Side-chain swaps in a minibinder against an actinomycete thioesterase family protein

The target is a thioesterase family protein from Actinomycetes, possibly a single domain of it: MIIEKRFQGPDGSGNGGYVAGLLAGRLSTDTVTVTLRRPPPLDTELRVTVEDERGLSARLWHGETLIAEALAGAIVVPPAPAVPYEAAVEAARGYLGVDDHPFPRCFVCGTDRRPGDALRLMPGPVADGTVAAPWTPSEEPGPELVWAALDCPGAWSFAEPGHGRPSVLGTMTAQVTGVPAAGERCVVVGLARTREGRKTHAATALYGADGRLLGRAEQIWIEVDPSRFAPPAASAAAEPETAAPAGGDAPETRPSAEHCSSAS

The starting binder, 83 residues long: SDLDIHIVKMKALALKHEIEENKNPERIREKIKRLIINIKINLEPDDPLVRKILKLAEEVEKEEDLEIKIEKAKELIKLVDKL

The two are predicted to dock like this:
């Protein structure tokens, strides 16, 4: 398995939902929980192991390093509610990621991507704790692109302007029951559920043009210490080289691989 | 699409706000960069107004003096507002 640079989330790593969707495709169950353990490297050979002969679990490896795990899961709550397409188009006009986007080249929600090269979802506010984005695929997507679409809108559902606290995706439990057709006017909905300390529970849903539920997810986002992702203010005067060599230790925090948060 | 043009207009408004609030010069430079990238990727050069926008965006990008760059960027914002 190789994750092409096109499918990046944060610069230099794969989009969490896309990678999760690829791994989930190795299971034989309709509900899958994916945990992302390390940022997935781009343009690099990754190995998949199917750990259960019934296809109920799989792991993604970079050499000896565990990147992600997939297990058969369950969802026991109602999905995020549908939003009409025209309401989603209007909501997208309020997308907070248009300004100070932390990952402007993200395949799913980044604004610095060419139309047709990326999903360019713009989840904007519909109501308190609810965001929606229109999505009209240029060609019929695979299930892995539905998994990608179900990722970032969850983070945007609890995003606030100028809030400096990043969150990373801990887990995503999803069901993908269909894919949209080319040119189908879809809506992706994000819903903030609850917050318990550093954890935020969110949900996402994908609705087709006729209002049918094509996919849904339940997510746990984990707030991380800003000092792990942002340099200290004292270093702002010195412009560090952008191509830092990969010779340092692995990050000491345990990010779940998705970094589409409102933190700039 | 209409949302593609909307992204460009929203980034122009964000830059305008940053300039008017006398924010950090580094933030102004970054928002100029983001506006120019989005002009290039979202706008089709088959429209005379878009060709003017693309030409001015190139002039803004090449300008190394921040004060002059900001004045050119203000003119770019005015053109983008006409989209």
């Amino acid at each position: 398995m190789i994750i092409e640079k096109r499918f990046q989330g944060p610069d230099g790593s794969g989009n969490g939902g896309y990678v999760a969707g690829l791994l989930a495709g190795r299971l034989s169950t309709d509900t899958v929980t994916v945990t992302l353990r390390r940022p997935p490297p781009l343009d690099t050979e990754l190995r998949v192991t199917v750990e259960d002969e019934r296809g109920l679990s799989a792991r993604l490896w970079h050499g000896e390093t565990l990147i992600a795990e997939a297990l058969a899961g369950a969802i026991v709550v109602p999905p995020a509610p549908a939003v009409p397409y025209e309401a989603a188009v209007e909501a997208a006009r309020g997308y907070l990621g248009v300004d100070d986007h932390p990952f402007p080249r993200c395949f799913v929600c980044g604004t610095d991507r060419r139309p047709g090269d990326a999903l360019r979802l713009m989840p904007g506010p519909v109501a308190d704790g609810t965001v929606a984005a229109p999505w009209t695929p240029s060609e019929e997507p695979g299930p892995e692109l539905v998994w990608a679409a179900l990722d970032c809108p969850g983070a945007w559902s609890f995003a606030e302007p100028g809030h400096g606290r990043p969150s990373v995706l801990g887990t995503m439990t999803a069901q993908v029951t269909g894919v949209p057709a080319a040119g189908e006017r879809c809506v992706v909905v994000g819903l903030a559920r609850t917050r318990e300390g550093r954890k935020t529970h969110a949900a996402t849903a994908l609705y087709g043009a006729d209002g049918r539920l094509l996919g849904r997810a339940e997510q746990i986002w984990i707030e991380v210490d800003p000092s792990r992702f942002a340099p200290p203010a004292a270093s702002a005067a010195a412009e560090p080289e952008t191509a830092a060599p990969a010779g340092g230790d692995a990050p000491e925090t345990r990010p779940s691989a998705e970094h589409c948060s409102s933190a700039s | 699409s209409d949302l593609d043009i909307h992204i460009v207009k929203m980034k122009a408004l964000a830059l305008k706000h940053e300039i008017e609030e006398n924010k950090n010069p580094e933030r102004i430079r970054e928002k100029i960069k983001r506006l120019i990238i989005n002009i290039k990727i979202n706008l089709e050069p088959d429209d005379p107004l878009v060709r003017k926008i693309l030409k001015l965006a190139e002039e803004v990008e090449k300008e190394e003096d921040l004060e002059i760059k900001i004045e050119k960027a203000k003119e770019l914002i005015k053109l983008v507002d006409k989209l």

All structures and binding outcomes here are computed predictions, and none comes from an assay.

Step 1 makes the swaps R27H and K31N in the starting binder, which is the reference until a variant outranks it. On the binder's second helix, R27 forms a salt bridge with target D100, and K31 bridges to D99 and D100. The predicted binding call is a large loss. The variant has no reliable placement on the target, so its contacts cannot be read. Both swaps take positive charge away from an acidic loop, which is the likely cause.

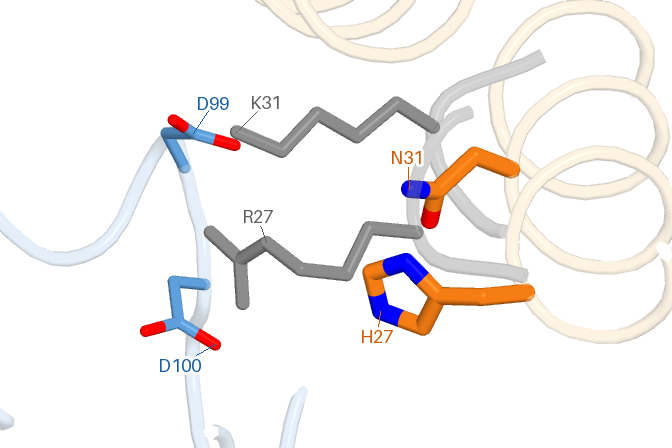
Binder swaps R27H and K31N by target D99 and D100, with old side chains in gray, new ones in orange and target residues in blue. Here and below, any dashes link polar atoms that lie close in one sampled model; the text follows the consensus of the predictions, so the two can differ.

Step 2 tries N38H and I41W, also on the second helix. N38 hydrogen-bonds to target D112, and I41 rests against the loop residues D112, R113 and R114. The binder bearing these swaps is predicted to stick less well than the reference. H38 bonds to the backbone of target T111 instead, while W41 covers the same residues as the isoleucine. Binder I7 gains contact with target V98 and binder N42 with target P115, but binder M10 leaves V98 and binder K11 loses its bond to T111. The larger side chains may shift the binder enough to disturb its first helix.

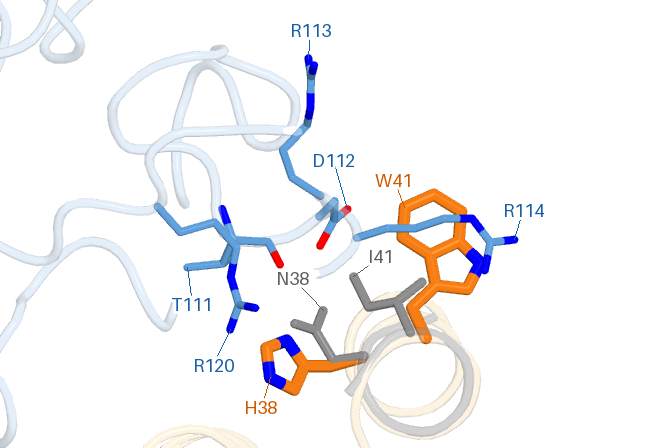
Binder swaps N38H and I41W among target T111, D112, R113, R114 and R120.

Step 3 pairs H6F with I41D. H6, on the first helix, lies against target R93 and hydrogen-bonds to its backbone, while I41 sits on the D112 to R114 loop. The prediction is a large regression from the reference, and the complex is too uncertain to inspect. Phenylalanine cannot make the backbone bond, and aspartate replaces a hydrophobic contact with a negative charge beside target D112. Either could be responsible.

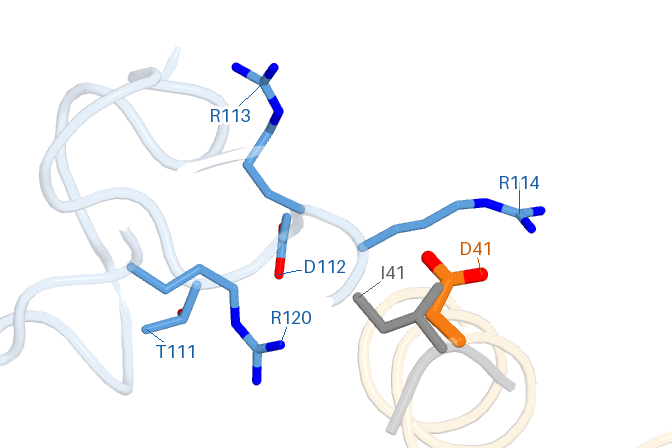
Binder swap I41D beside target T111, D112, R113, R114 and R120.

Step 4 combines M10A, K11W and N38F. Binder M10 touches target V98, K11 hydrogen-bonds to the V98 backbone and to T111, and N38 bonds to D112. The computed call is a heavy loss, with no dependable binding mode. Alanine gives up most of a nonpolar side chain, and bulky rings replace two polar groups that are already paired. Each change is a plausible cost, and this step cannot separate them.

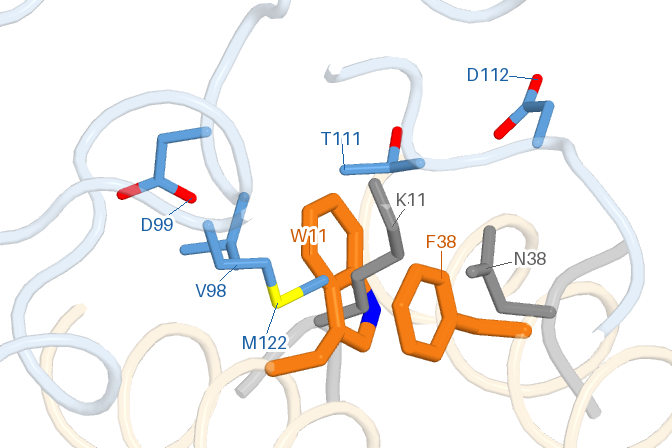
Binder swaps K11W and N38F near target V98, D99, T111, D112 and M122.

Step 5 introduces D4H and R34Y. Binder D4 forms a salt bridge with target R120. Binder R34 forms one with target D112, while also lying near the like charge of target R105. This binder is predicted to hold the target far less well than the reference, and its position is unresolved. Removing a charge pair from each helix at once may outweigh any relief of repulsion near R105.

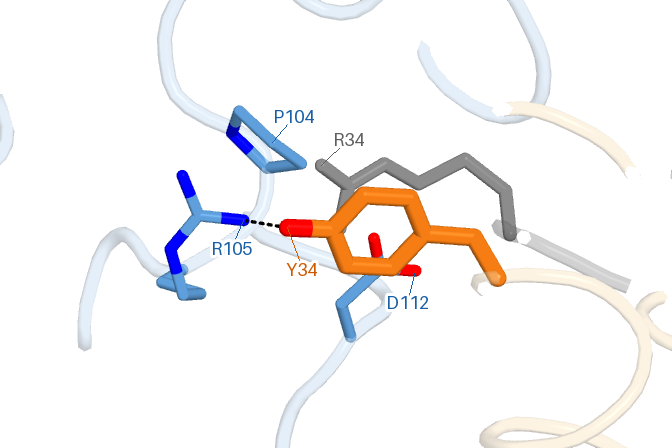
Binder swap R34Y next to target P104, R105 and D112.

Step 6 makes H6M and A14V on the first helix. H6 has its contact and backbone bond with target R93, and A14 touches target D99. The result is a predicted improvement, and the variant becomes the reference with both swaps kept. M6 gives up the hydrogen bond but lies against both A92 and R93, and V14 stays on D99. Binder M10 now reaches R93 too, although binder L3 leaves A92 and binder K31 loses its bridge to D100. Flexible methionine probably suits the alanine methyl and the nonpolar stem of the arginine, and valine offers a little more surface than alanine. The credit belongs to the pair.

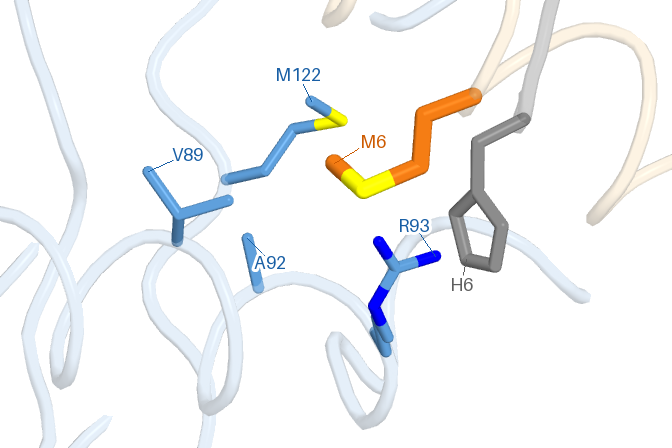
Binder swap H6M against target V89, A92, R93 and M122.

Step 7 tests K31Q and I41E. In the new reference, K31 bridges to target D99 and I41 still rests on D112, R113 and R114. The predicted call is a large loss, and no convincing complex forms. Glutamine cannot supply the lysine's charge. Glutamate might seem a match for the target's arginines, but it also neighbours D112, and the site may need a nonpolar surface more than a countercharge.

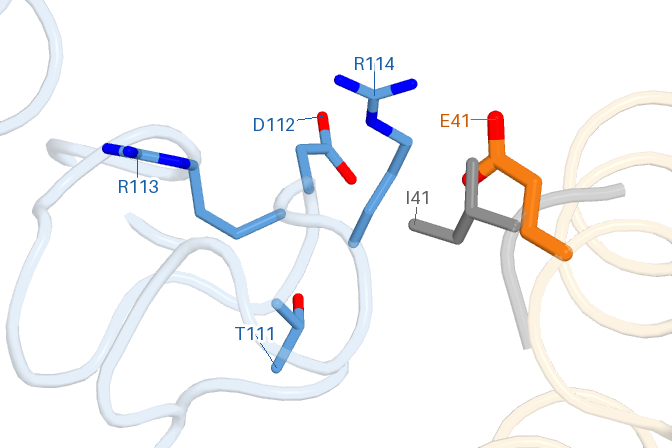
Binder swap I41E facing target T111, D112, R113 and R114.

Step 8 applies V14Y and K31H. Both old residues meet target D99, V14 by close contact and K31 by a salt bridge. The binder bearing the two rings is expected to stick far worse than the reference, and it has no trustworthy orientation. Tyrosine may be too large for the space beside D99, and histidine is shorter than lysine and mostly uncharged.

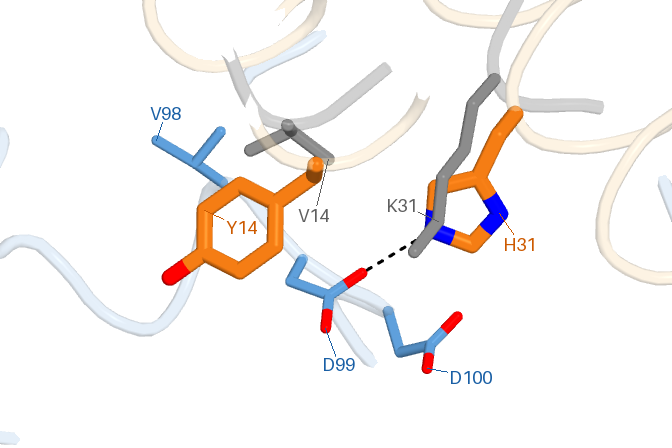
Binder swaps V14Y and K31H by target V98, D99 and D100.

Step 9 puts in N38L and I41L. N38 has its hydrogen bond to target D112, and I41 spans D112 to R114. The prediction is a regression from the reference. L38 only grazes T111 and D112, and L41 keeps D112 and R114 but loses R113. Binder K31 recovers its bridge to D100, while binder K11 loses its bond to T111. Leucine at 38 appears to give up a hydrogen bond for little contact, and leucine at 41 may follow the loop less closely than isoleucine.

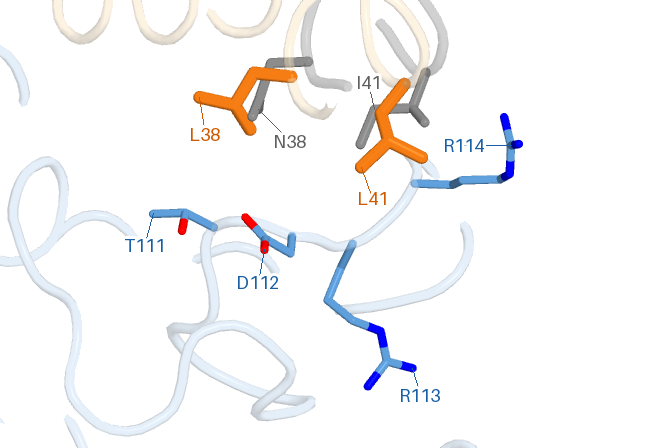
Binder swaps N38L and I41L along target T111, D112, R113 and R114.

Step 10 joins M10I to N38K. Binder M10 lies across target R93 and V98, and N38 bonds to target D112. The computed binding call is a large loss, with the placement too doubtful to give contacts. Lysine near an aspartate looks reasonable by charge, but it may be too long for this spot. Branched isoleucine may also lack the reach of methionine.

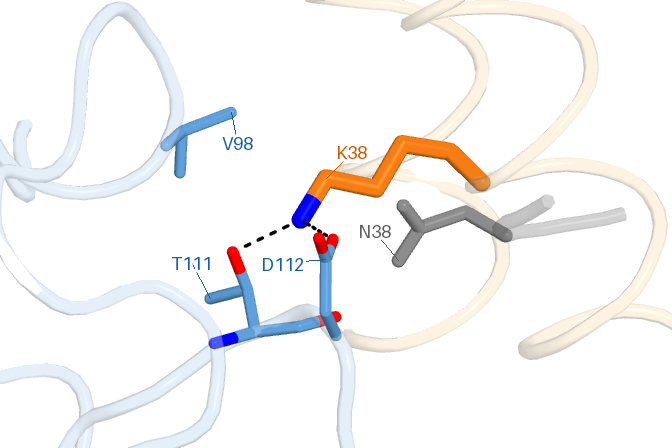
Binder swap N38K near target V98, T111 and D112.

Step 11 makes K11I and N38Y. Binder K11 lies against target V98 and T111 and hydrogen-bonds to both, to V98 through the backbone, while N38 bonds to D112. This binder is predicted to stick much less well than the reference. I11 hardly reaches V98, and Y38 leans on T111 and bonds to R120 in place of D112. Binder R34 moves away from target R105 and bonds to the V98 backbone, and binder D4 loses contact with target P115. The new bonds seem not to make up for those of the lysine and asparagine.

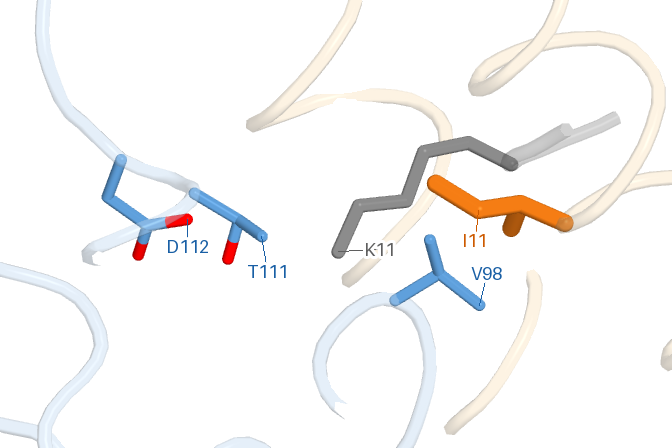
Binder swap K11I beside target V98, T111 and D112.

Step 12 combines K31E, N38D and K40N on the second helix. K31 bridges to target D99, N38 bonds to D112, and K40 just brushes R114. The prediction is a steep regression, without a credible complex. Repulsion is the likely reason, since each new carboxylate sits where its predecessor paired with a target aspartate.

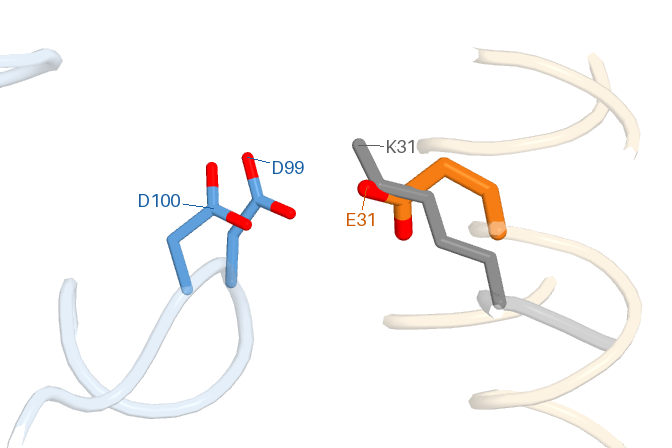
Binder swap K31E opposite target D99 and D100.

Step 13 tries M6N, K31L and R34M. Binder M6 rests on target A92 and R93, K31 bridges to D99, and R34 bridges to D112 close to R105. The predicted call is a large loss, and the binder finds no clear seat on the target. Asparagine shortens a nonpolar contact, and the other two swaps leave target aspartates facing side chains that offer them neither charge nor a hydrogen bond. All three may contribute.

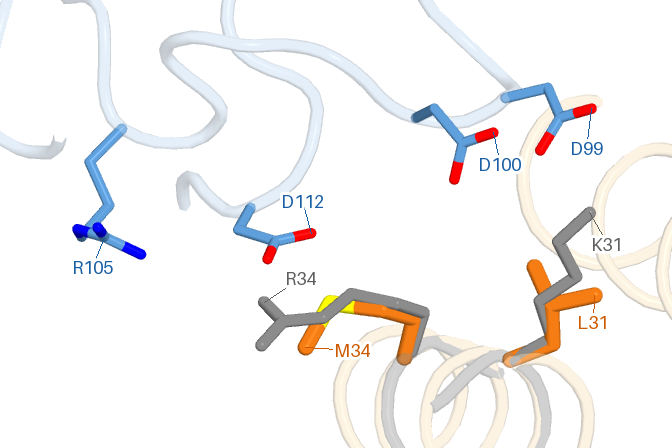
Binder swaps K31L and R34M near target D99, D100, R105 and D112, with the variant laid onto the earlier design's pose.

Step 14 introduces I7L and R34Q. Binder I7 sits against target T111 and M122, and R34 lies between the attraction of D112 and the repulsion of R105. The binder bearing these swaps is predicted to stick better than the reference and takes its place, so both carry forward. L7 keeps the same partners, and Q34 hydrogen-bonds to D112. The salt bridge at 34 is therefore dispensable in this setting. Glutamine probably helps by pairing with the aspartate without a positive charge near R105, though leucine's shape or its stronger preference for helices could also explain the gain.

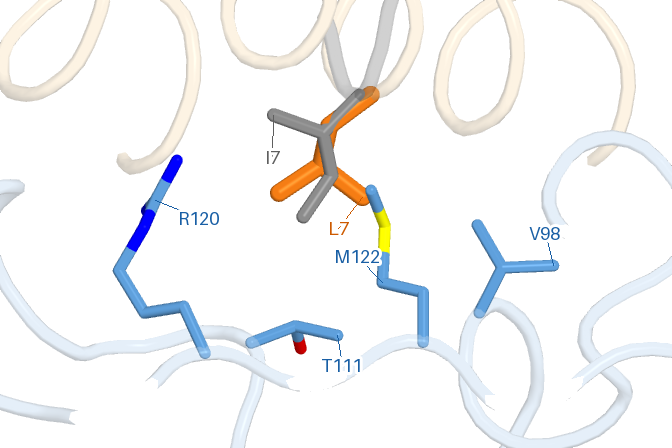
Binder swap I7L among target V98, T111, R120 and M122.

Step 15 tests V14M and K31Y. In this reference V14 touches target V98 and D99, and K31 bridges to D99. The outcome is a large predicted regression. M14 keeps both contacts, and Y31 lies against D99 and hydrogen-bonds to it. However, binder K11 comes away from target T111 altogether, and binder Q34 loses its bond to D112. A neutral hydrogen bond may be a poor substitute for the charge pair, and the added bulk may lift the binder off the neighbouring loop.

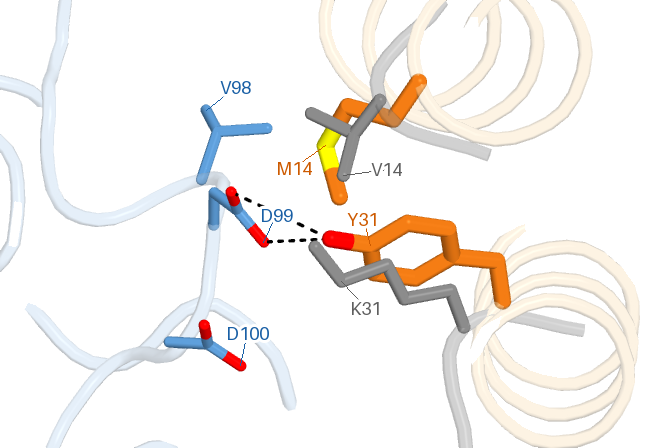
Binder swaps V14M and K31Y at target V98, D99 and D100.

Step 16 makes L13E, I39V and N42S. Binder L13 and I39 have no lasting contact with the target, and N42 hydrogen-bonds to target R120. The predicted binding call is a gain, and all three swaps pass into the reference. S42 keeps the bond to R120, E13 and V39 stay clear of the target, and binder L3 gains contact with target M122. These small differences do not clearly explain the result or single out a swap.

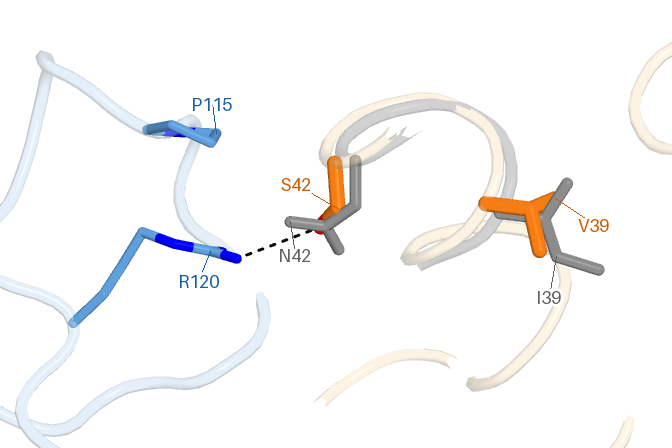
Binder swaps N42S and I39V, shown with target P115 and R120.

The best design overall comes from step 16 and carries H6M, I7L, L13E, A14V, R34Q, I39V and N42S. It is predicted to bind far better than the starting binder, and its modelled interface is a confident one.

Its sequence: SDLDIMLVKMKAEVLKHEIEENKNPERIREKIKQLIINVKISLEPDDPLVRKILKLAEEVEKEEDLEIKIEKAKELIKLVDKL

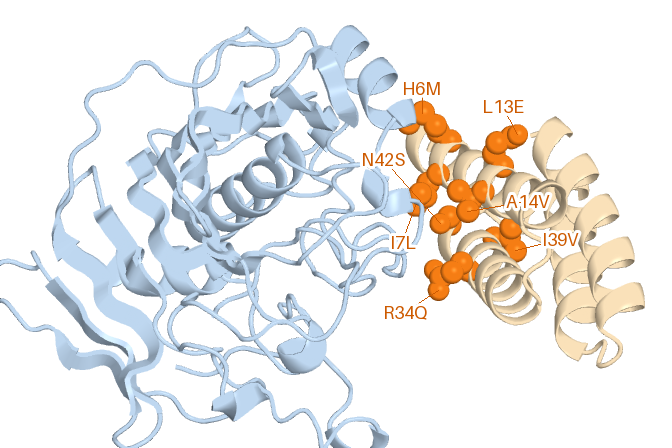
The whole final complex, with the target in pale blue, the binder in pale orange and the side chains that differ from the start as orange spheres.

Against this target, the predictions favor a mostly nonpolar face on the binder's first helix. L3 meets target V89, M122 and P134, M6 meets A92 and R93, L7 meets T111 and M122, and M10 meets R93 and V98. At binder position 14, beside target V98 and D99, valine is favored, and the variants with larger residues rank far lower. Within this face, binder K11 supplies hydrogen bonds to the V98 backbone and T111, and binder D4 pairs with R120 next to P115.

On the second helix, the predictions favor positive charge at binder positions 27 and 31, facing target D99 and D100. Isoleucine suits position 41 against the D112 to R114 loop, and a small polar residue at 42 can bond to R120. Neutral amides at 34 and 38 belong to the best design, although neither shows a steady contact in its final model.

The changes to avoid are replacing binder K11, K31 or N38, placing acids at 31, 38 or 41, and crowding the target's loops with aromatic rings. Every such variant is predicted to bind worse than its reference. Each also carries more than one swap, so these are trends across variants, and the share of any single position remains an inference.